# Changing an antibody Fv against isomaltosyltransferase

The target was isomaltosyltransferase (ctsY) from Sporosarcina globispora.

Target sequence (residues cited without a prefix): VEYEAEFGVQSGVSTNTNHAGYTGTGFVDGFETLGDNVAFDVSVKAAGTYTMKVRYSSGAGNGSRAIYVNNTKVTDLALPQTTSWDTWGTATFSVSLSTGLNTVKVSYDGTSSLGINFDNIAIV

Starting Fv (heavy chain H: and light chain L:, each numbered sequentially): VH: QVQLQESGPGLVKPSETLSLTCTVSGFSITSYYVHWVRQAPGKGLEWLGVIWTTGRTDYNTPFTSRLTISVDTSKNQFSLKLSSVTAADTAVYYCAREWYGYSYGPFDYWGQGTLVTVSS VL: EIVLTQSPDFQSVTPKEKVTITCRASQSIGSNIHWYQQKPDQSPKLLIKRASQSISGIPSRFSGSGSGTDFTLTINSLEAEDAATYYCHQSYKWPLTFGQGTKLEIK

Predicted complex (target, then binder):
Amino acid sequence: VEYEAEFGVQSGVSTNTNHAGYTGTGFVDGFETLGDNVAFDVSVKAAGTYTMKVRYSSGAGNGSRAIYVNNTKVTDLALPQTTSWDTWGTATFSVSLSTGLNTVKVSYDGTSSLGINFDNIAIV
Amino acid sequence: QVQLQESGPGLVKPSETLSLTCTVSGFSITSYYVHWVRQAPGKGLEWLGVIWTTGRTDYNTPFTSRLTISVDTSKNQFSLKLSSVTAADTAVYYCAREWYGYSYGPFDYWGQGTLVTVSS
Amino acid sequence: EIVLTQSPDFQSVTPKEKVTITCRASQSIGSNIHWYQQKPDQSPKLLIKRASQSISGIPSRFSGSGSGTDFTLTINSLEAEDAATYYCHQSYKWPLTFGQGTKLEIK
């Protein structure tokens, strides 16, 4: 299931369309201040380990974003440089989710780096 | 406090290479992108190019064959070289920092600018 | 490349009046427009980002509006110190471009 960043709950960030190749109607940029984030309500039928995929662009260099599940930080996800701002990458990691509703956040916190363009997440 | 300051020769002969430096302080050169912009006397602003944190550069189309932008991280200095100059390259040259967190974004801090005159 | 056309090129204005400056983009750019003020012999100064977002330290009489292709910088109750040249700047598409400028003088 894919969750478009521009339809998540945005805090301190905004939707833009100034680079090609995004899915949906845009992507999110403006991760400039600690705590800026996009949150998603992710519902799963069974507790367990799921694969999370983050689609992003990082044309200036190697970036990173913190991933929170239910207000607990679960990883600092590396977002390796893309060849341009019009090129999109996918970063993948394993995430533990509880039965039912989980709040998943892609956040800029004290260990995060660089501006990145955030397109979507997928939970599989 | 954020500061950018351009320096270099004020006079360059036609056909030679214009060479400028931009010395920065008050911010991390590994986190911010520095652009070069010029302004011919009495004219508007013209974007020249940018150097990203990995050293990759992008140049405005008319300058791709003549322009080199680079960084020396040990000196907190960015450099601009423009080869084969003519009188049309006479301008005030600025370095400017892009607002953090965007691509492409506005320029939040600018140097004071340095005038380069191309004359024989 | 995206051409930004400002209007007017020049305007003589009276203190305390409302002034509007427009910027038209040759294609839709969303809100990816920024406004700068440049006083004689000074570097440009960012006034407004992303069409309408305020900048800390900039007087509240400056505001921006618009989206798509038509954008406006508004100065409510002009002050003498606002005599300057104003530029719009698009960050939507490579190469980055500026408008030709609008010069304001005080009557």

Every structure and outcome here was predicted, and nothing rests on a binding measurement.

## Mutant 1

Changing H:threonine 54 to phenylalanine and H:tyrosine 102 to asparagine made predicted binding far weaker. H:Thr54 had hydrogen-bonded to Gln81, while H:Tyr102 had rested against Gly30 and Glu32 and bonded to the latter. The mutant could not be placed reliably on the target. Added bulk at H:54 or the missing ring at H:102 might have been responsible. The starting design remained the current lead.

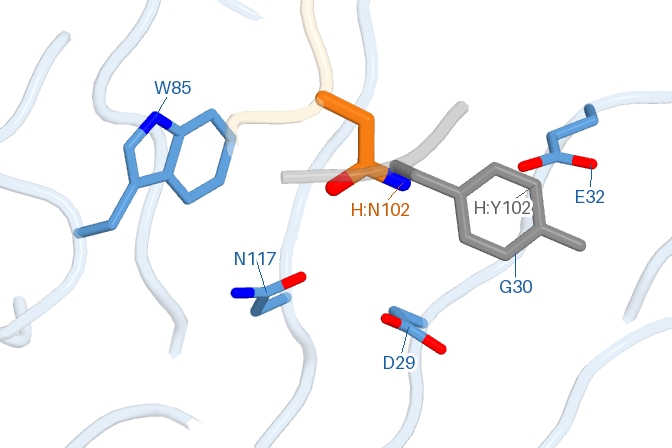
H:tyrosine 102 (gray) to asparagine (orange), with target Asp29, Gly30, Glu32, Trp85 and Asn117 in blue. Here and below, any dashes link polar atoms that lie close in one sampled model; the description keeps to bonds found in a majority of the models.

## Mutant 2

The framework change L:lysine 49 to arginine was predicted to be neutral. Lysine had only grazed Glu32, whereas arginine formed a salt bridge with it. H:Trp99 meanwhile lost its packing against that glutamate, perhaps offsetting the gains here and elsewhere. The change was not kept.

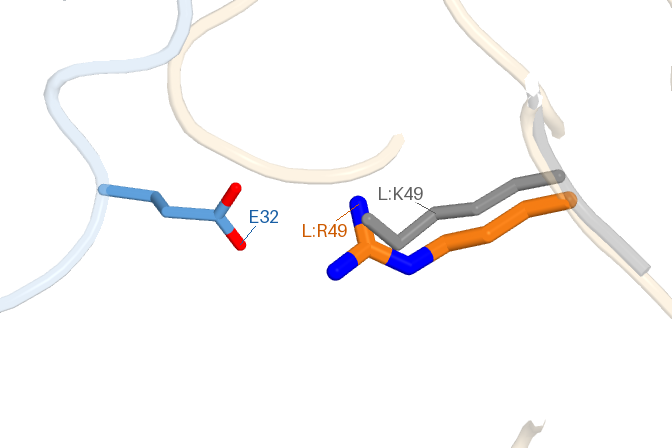
L:lysine 49 to arginine, beside target Glu32.

## Mutant 3

With H:serine 31 to histidine, H:threonine 54 to serine and H:serine 103 to alanine, the design ranked higher and became the current lead. In CDR-H2, H:Ser54 kept the hydrogen bond to Gln81 and added bonds to the Ala60 backbone. H:Ala103 gave up the hydroxyl bonds to His19 and Asn117 and a backbone bond to Asn18, but still lay against Trp85 and held His19 through its backbone. H:His31, like serine, hardly reached Leu114. A closer fit around Ala60 was a plausible explanation, though no change was tested alone.

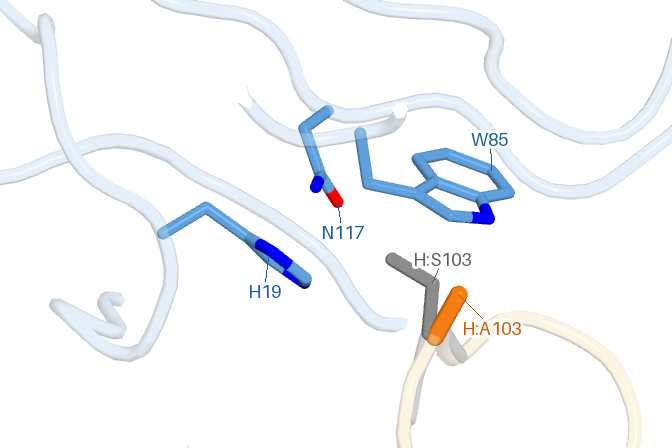
H:serine 103 to alanine, with target His19, Trp85 and Asn117.

## Mutant 4

Changing L:asparagine 32 to glutamate was predicted to be strongly deleterious, and it was dropped. Both side chains hydrogen-bonded to Asn16 and sat against Asn18. The losses lay in the heavy chain: the backbone bond from H:Thr53 to Ala60, the bond from H:Trp99 to Glu32, and the packing of H:Tyr100 against Tyr108. The longer side chain may have kept its local contacts only by displacing the rest of the Fv.

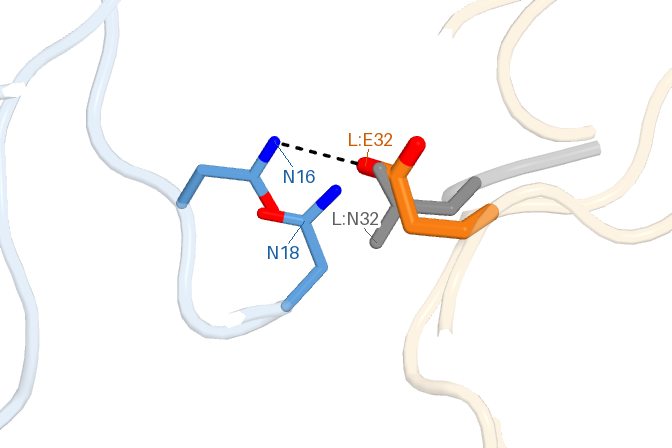
L:asparagine 32 to glutamate, with target Asn16 and Asn18.

## Mutant 5

The combination of H:alanine 103 to serine, L:isoleucine 33 to leucine and L:lysine 93 to serine ranked about level with the current lead and was not adopted. H:Ser103 recovered its bonds to Asn18, His19 and Asn117, and H:His31 settled against Ser113 and Leu114. Neither changed light-chain position made lasting contact, but L:Arg50 let go of Ser14 and Asp29. Gains and losses may have cancelled.

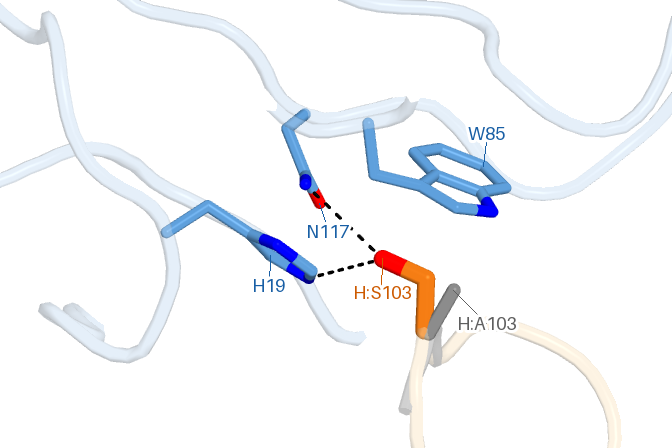
H:alanine 103 to serine, with target His19, Trp85 and Asn117.

## Mutant 6

Predicted binding was weaker after changing H:arginine 56 to serine, so arginine stayed. It had hydrogen-bonded to the Gly59 backbone, while serine only brushed Gly59 and Gln81. The backbone bond between H:Thr53 and Ala60 also went, as did the bond from L:Arg50 to Ser14. Serine was probably too short to secure this part of CDR-H2.

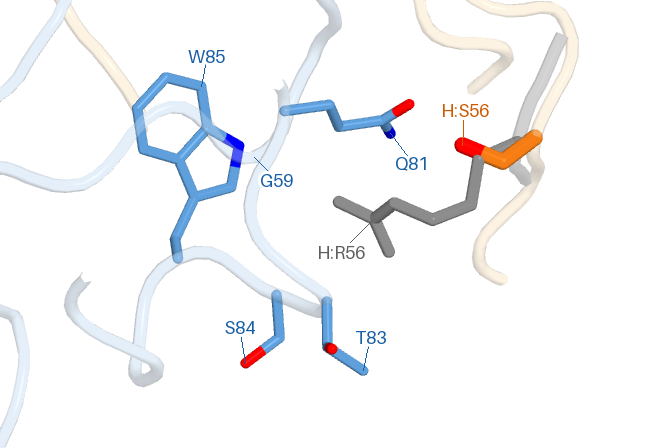
H:arginine 56 to serine, with target Gly59, Gln81, Thr83, Ser84 and Trp85.

## Mutant 7

Pairing H:alanine 103 to serine with L:asparagine 32 to histidine gave a mutant that ranked far lower and was discarded. No dependable complex emerged to show what became of the old contacts with His19, Trp85, Asn16 and Asn18. Since H:Ser103 had been tolerated before, suspicion fell on the bulky histidine ring, although it was not tested separately.

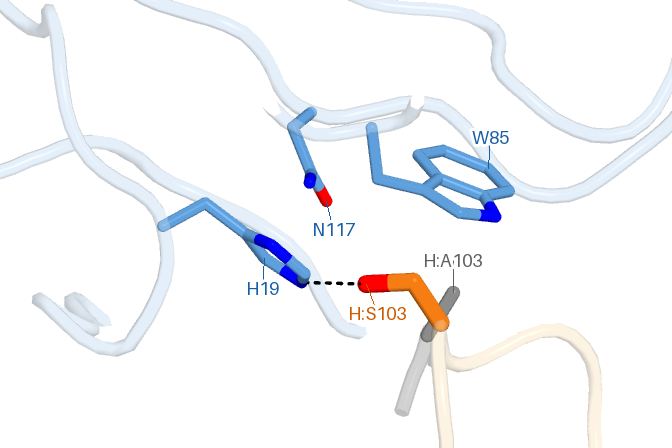
H:alanine 103 to serine, shown near target His19, Trp85 and Asn117.

## Mutant 8

This mutant combined H:arginine 56 to glutamine, H:glutamate 98 to glutamine, H:alanine 103 to serine, L:isoleucine 33 to leucine and L:tryptophan 94 to arginine. The set was predicted to be beneficial, and all of it passed into the current lead.

L:Arg94 made a salt bridge with Asp86, where tryptophan had had no steady partner. H:Gln56 bonded to Gln81 in place of Gly59, and H:Ser103 bonded to His19 while nestling against it and Trp85. H:98 and L:33 made no consistent contact. Elsewhere, H:Tyr100 gained a backbone bond to Gly115 and L:Tyr92 engaged Thr17, while some contacts with Ala60 and Glu32 lapsed. The new charge pair may have helped, but its share could not be separated.

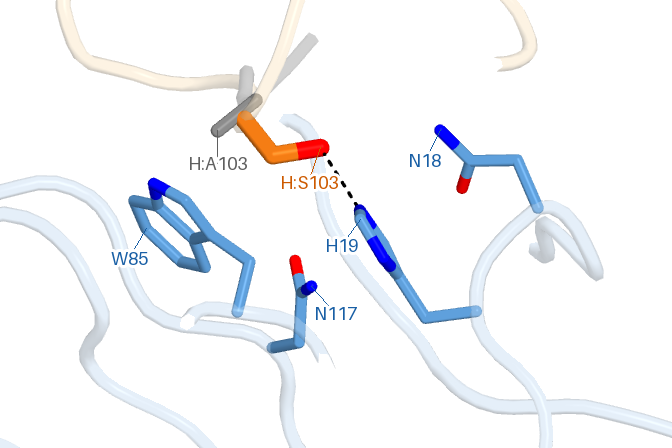
H:alanine 103 to serine, with target Asn18, His19, Trp85 and Asn117.

## Mutant 9

Together, H:glutamine 98 to glutamate, L:lysine 93 to arginine and L:arginine 94 to tryptophan probably weakened predicted binding, and none was retained. The Asp86 salt bridge disappeared, as did the faint contact of L:93 with Asn18 and the bond from H:Tyr100 to Gly115, although L:Arg50 paired with Asp29. H:98 still had no steady target partner. This fitted a useful role for L:Arg94 without establishing one.

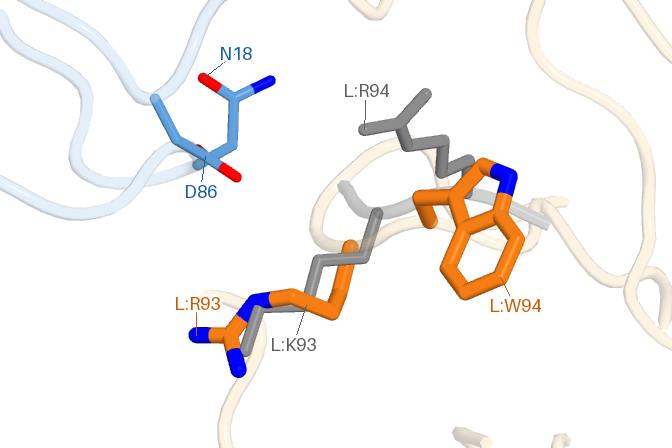
L:lysine 93 to arginine and L:arginine 94 to tryptophan, with target Asn18 and Asp86.

## Mutant 10

A mutant carrying H:threonine 53 to tryptophan, H:glutamine 56 to threonine and L:tyrosine 92 to threonine ranked far lower, leaving the current lead in place. H:Thr53 had contacted Ala60 and Leu114, H:Gln56 had bonded to Gln81, and L:Tyr92 had covered Thr17 and Asn18. The new arrangement was too uncertain to read. Crowding at H:53, shorter reach at H:56 and the lost ring at L:92 were all possible causes.

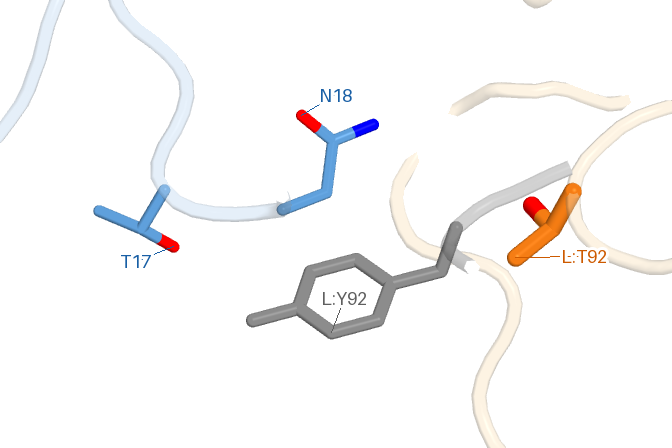
L:tyrosine 92 to threonine, with target Thr17 and Asn18.

## Mutant 11

Changing L:asparagine 32 to aspartate made predicted binding stronger, and this mutant became the current lead. The hydrogen bond to Asn16 persisted. H:Thr53 regained a bond to the Ala60 backbone, and H:Trp99 and H:Tyr100 recovered contacts with Glu32, at the cost of some with Leu114 and Gly115. Aspartate has the charge of glutamate but the size of asparagine, which suggested that length had been the trouble in mutant 4. The local contact did not explain its advantage over asparagine.

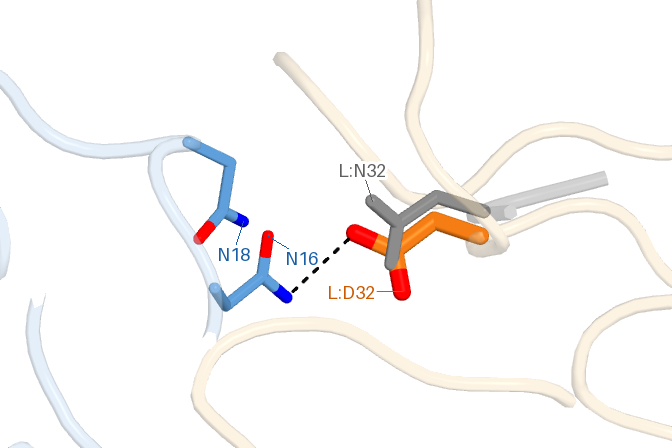
L:asparagine 32 to aspartate, with target Asn16 and Asn18.

## Mutant 12

Reverting H:histidine 31 to serine and H:glutamine 56 to arginine was predicted to be neutral, and the current lead stood. H:31 remained at the fringe, near Leu114. Arginine exchanged glutamine's bonds to Gln81 and the Thr83 backbone for a bond to the Gly59 backbone. Either long polar side chain seemed able to find a partner here.

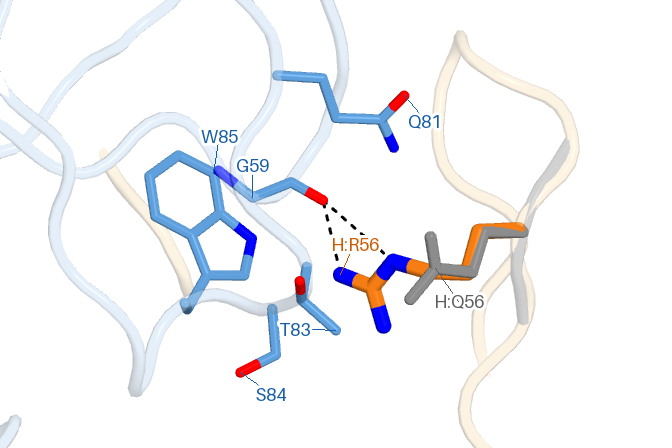
H:glutamine 56 to arginine, with target Gly59, Gln81, Thr83, Ser84 and Trp85.

## Mutant 13

With L:tyrosine 92 to glutamate, the design ranked slightly lower, so tyrosine was kept. Glutamate preserved the packing and backbone bond with Asn18 but lost tyrosine's contacts with Thr17, and L:Asp32 no longer bonded to Asn16. The surviving hold on Asn18 may have kept the penalty small.

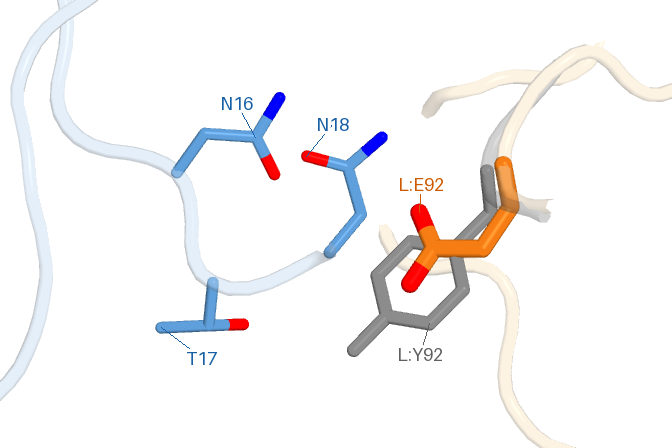
L:tyrosine 92 to glutamate, with target Asn16, Thr17 and Asn18.

## Mutant 14

The changes H:tyrosine 33 to leucine, H:serine 103 to methionine and L:arginine 50 to threonine were jointly predicted to be highly deleterious and were set aside. H:Tyr33 had leaned on Ala60 and H:Ser103 had fitted against His19 and Trp85, while L:Arg50 had only skimmed Ser14 and Asn16. The modelling found no convincing binding mode. Methionine may have overfilled a space that accepted serine and alanine, but the other changes could also have contributed.

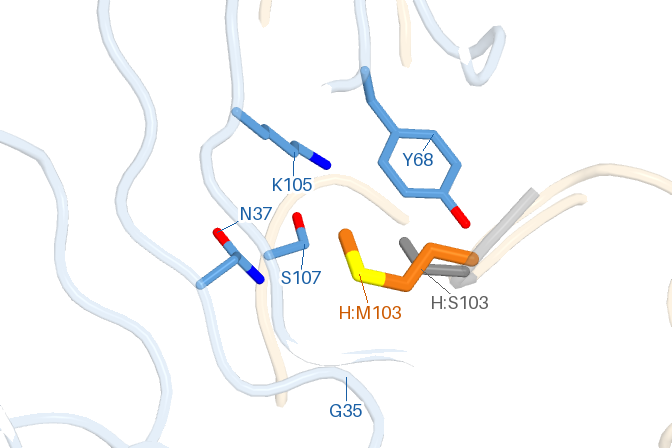
H:serine 103 to methionine, with the previous binder superposed on the new pose near target Gly35, Asn37, Tyr68, Lys105 and Ser107.

## Mutant 15

Changing H:histidine 31 to serine, H:glutamine 56 to arginine and L:lysine 93 to serine left predicted binding essentially unchanged, and the current lead was retained. H:Arg56 again traded Gln81 and Thr83 for Gly59, this time also lying against Ser84. H:31 stayed marginal and L:93 had no lasting contact in either form, consistent with mutants 5 and 12.

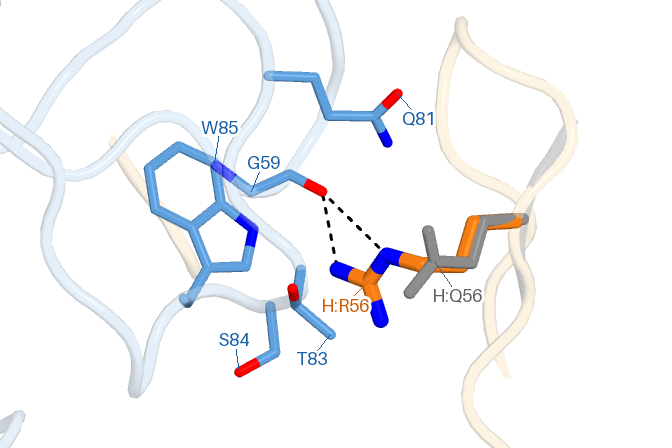
H:glutamine 56 to arginine, shown among target Gly59, Gln81, Thr83, Ser84 and Trp85.

## The final design and what the target favored

Mutant 11 was the best overall and ranked far higher than the start. It differed by H:His31, H:Ser54, H:Gln56, H:Gln98, L:Asp32, L:Leu33 and L:Arg94, and its interface was predicted with confidence.

Final sequences: VH: QVQLQESGPGLVKPSETLSLTCTVSGFSITHYYVHWVRQAPGKGLEWLGVIWTSGQTDYNTPFTSRLTISVDTSKNQFSLKLSSVTAADTAVYYCARQWYGYSYGPFDYWGQGTLVTVSS VL: EIVLTQSPDFQSVTPKEKVTITCRASQSIGSDLHWYQQKPDQSPKLLIKRASQSISGIPSRFSGSGSGTDFTLTINSLEAEDAATYYCHQSYKRPLTFGQGTKLEIK

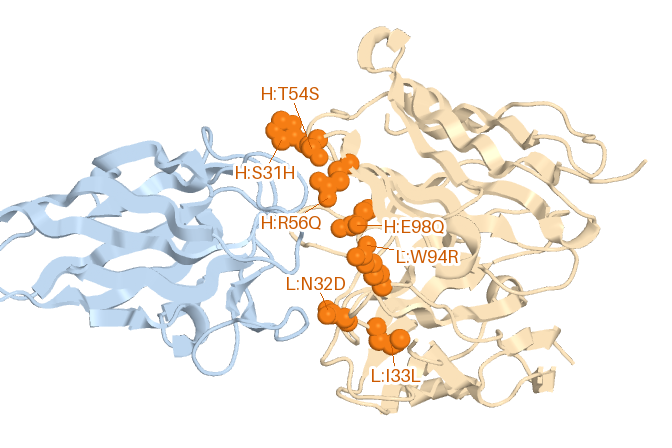
The final complex, with the target pale blue, the binder pale orange and side chains differing from the start as orange spheres.

The predictions favored an aromatic CDR-H3 that could also hydrogen-bond. H:Trp99 and H:Tyr102 bonded to Glu32, H:Tyr100 engaged Tyr108 and Leu114, and the H:Gly101 backbone paired with Gly30. Beside His19 and Trp85, H:103 suited a small residue, serine or alanine.

Around Ala60, the favored arrangement had the rings of H:Tyr33 and H:Trp52 for packing, with small hydroxyl residues at H:53 and H:54 bonding to the target backbone. H:56 did best with a long polar side chain, glutamine or arginine.

Along Asn16 to Asn18, the predictions preferred a short polar residue at L:32, especially aspartate, and mildly favored tyrosine over glutamate at L:92. L:Arg94 possibly helped, though its Asp86 bridge was not among the final steady contacts. H:31 and L:93 appeared tolerant.

The clearest things to avoid were glutamate at L:32 and serine at H:56, each tested alone. On the less direct evidence of combined changes, the predictions also disfavored bulky residues at H:53, H:54, H:103 and L:32, and removal of the rings at H:33 and H:102.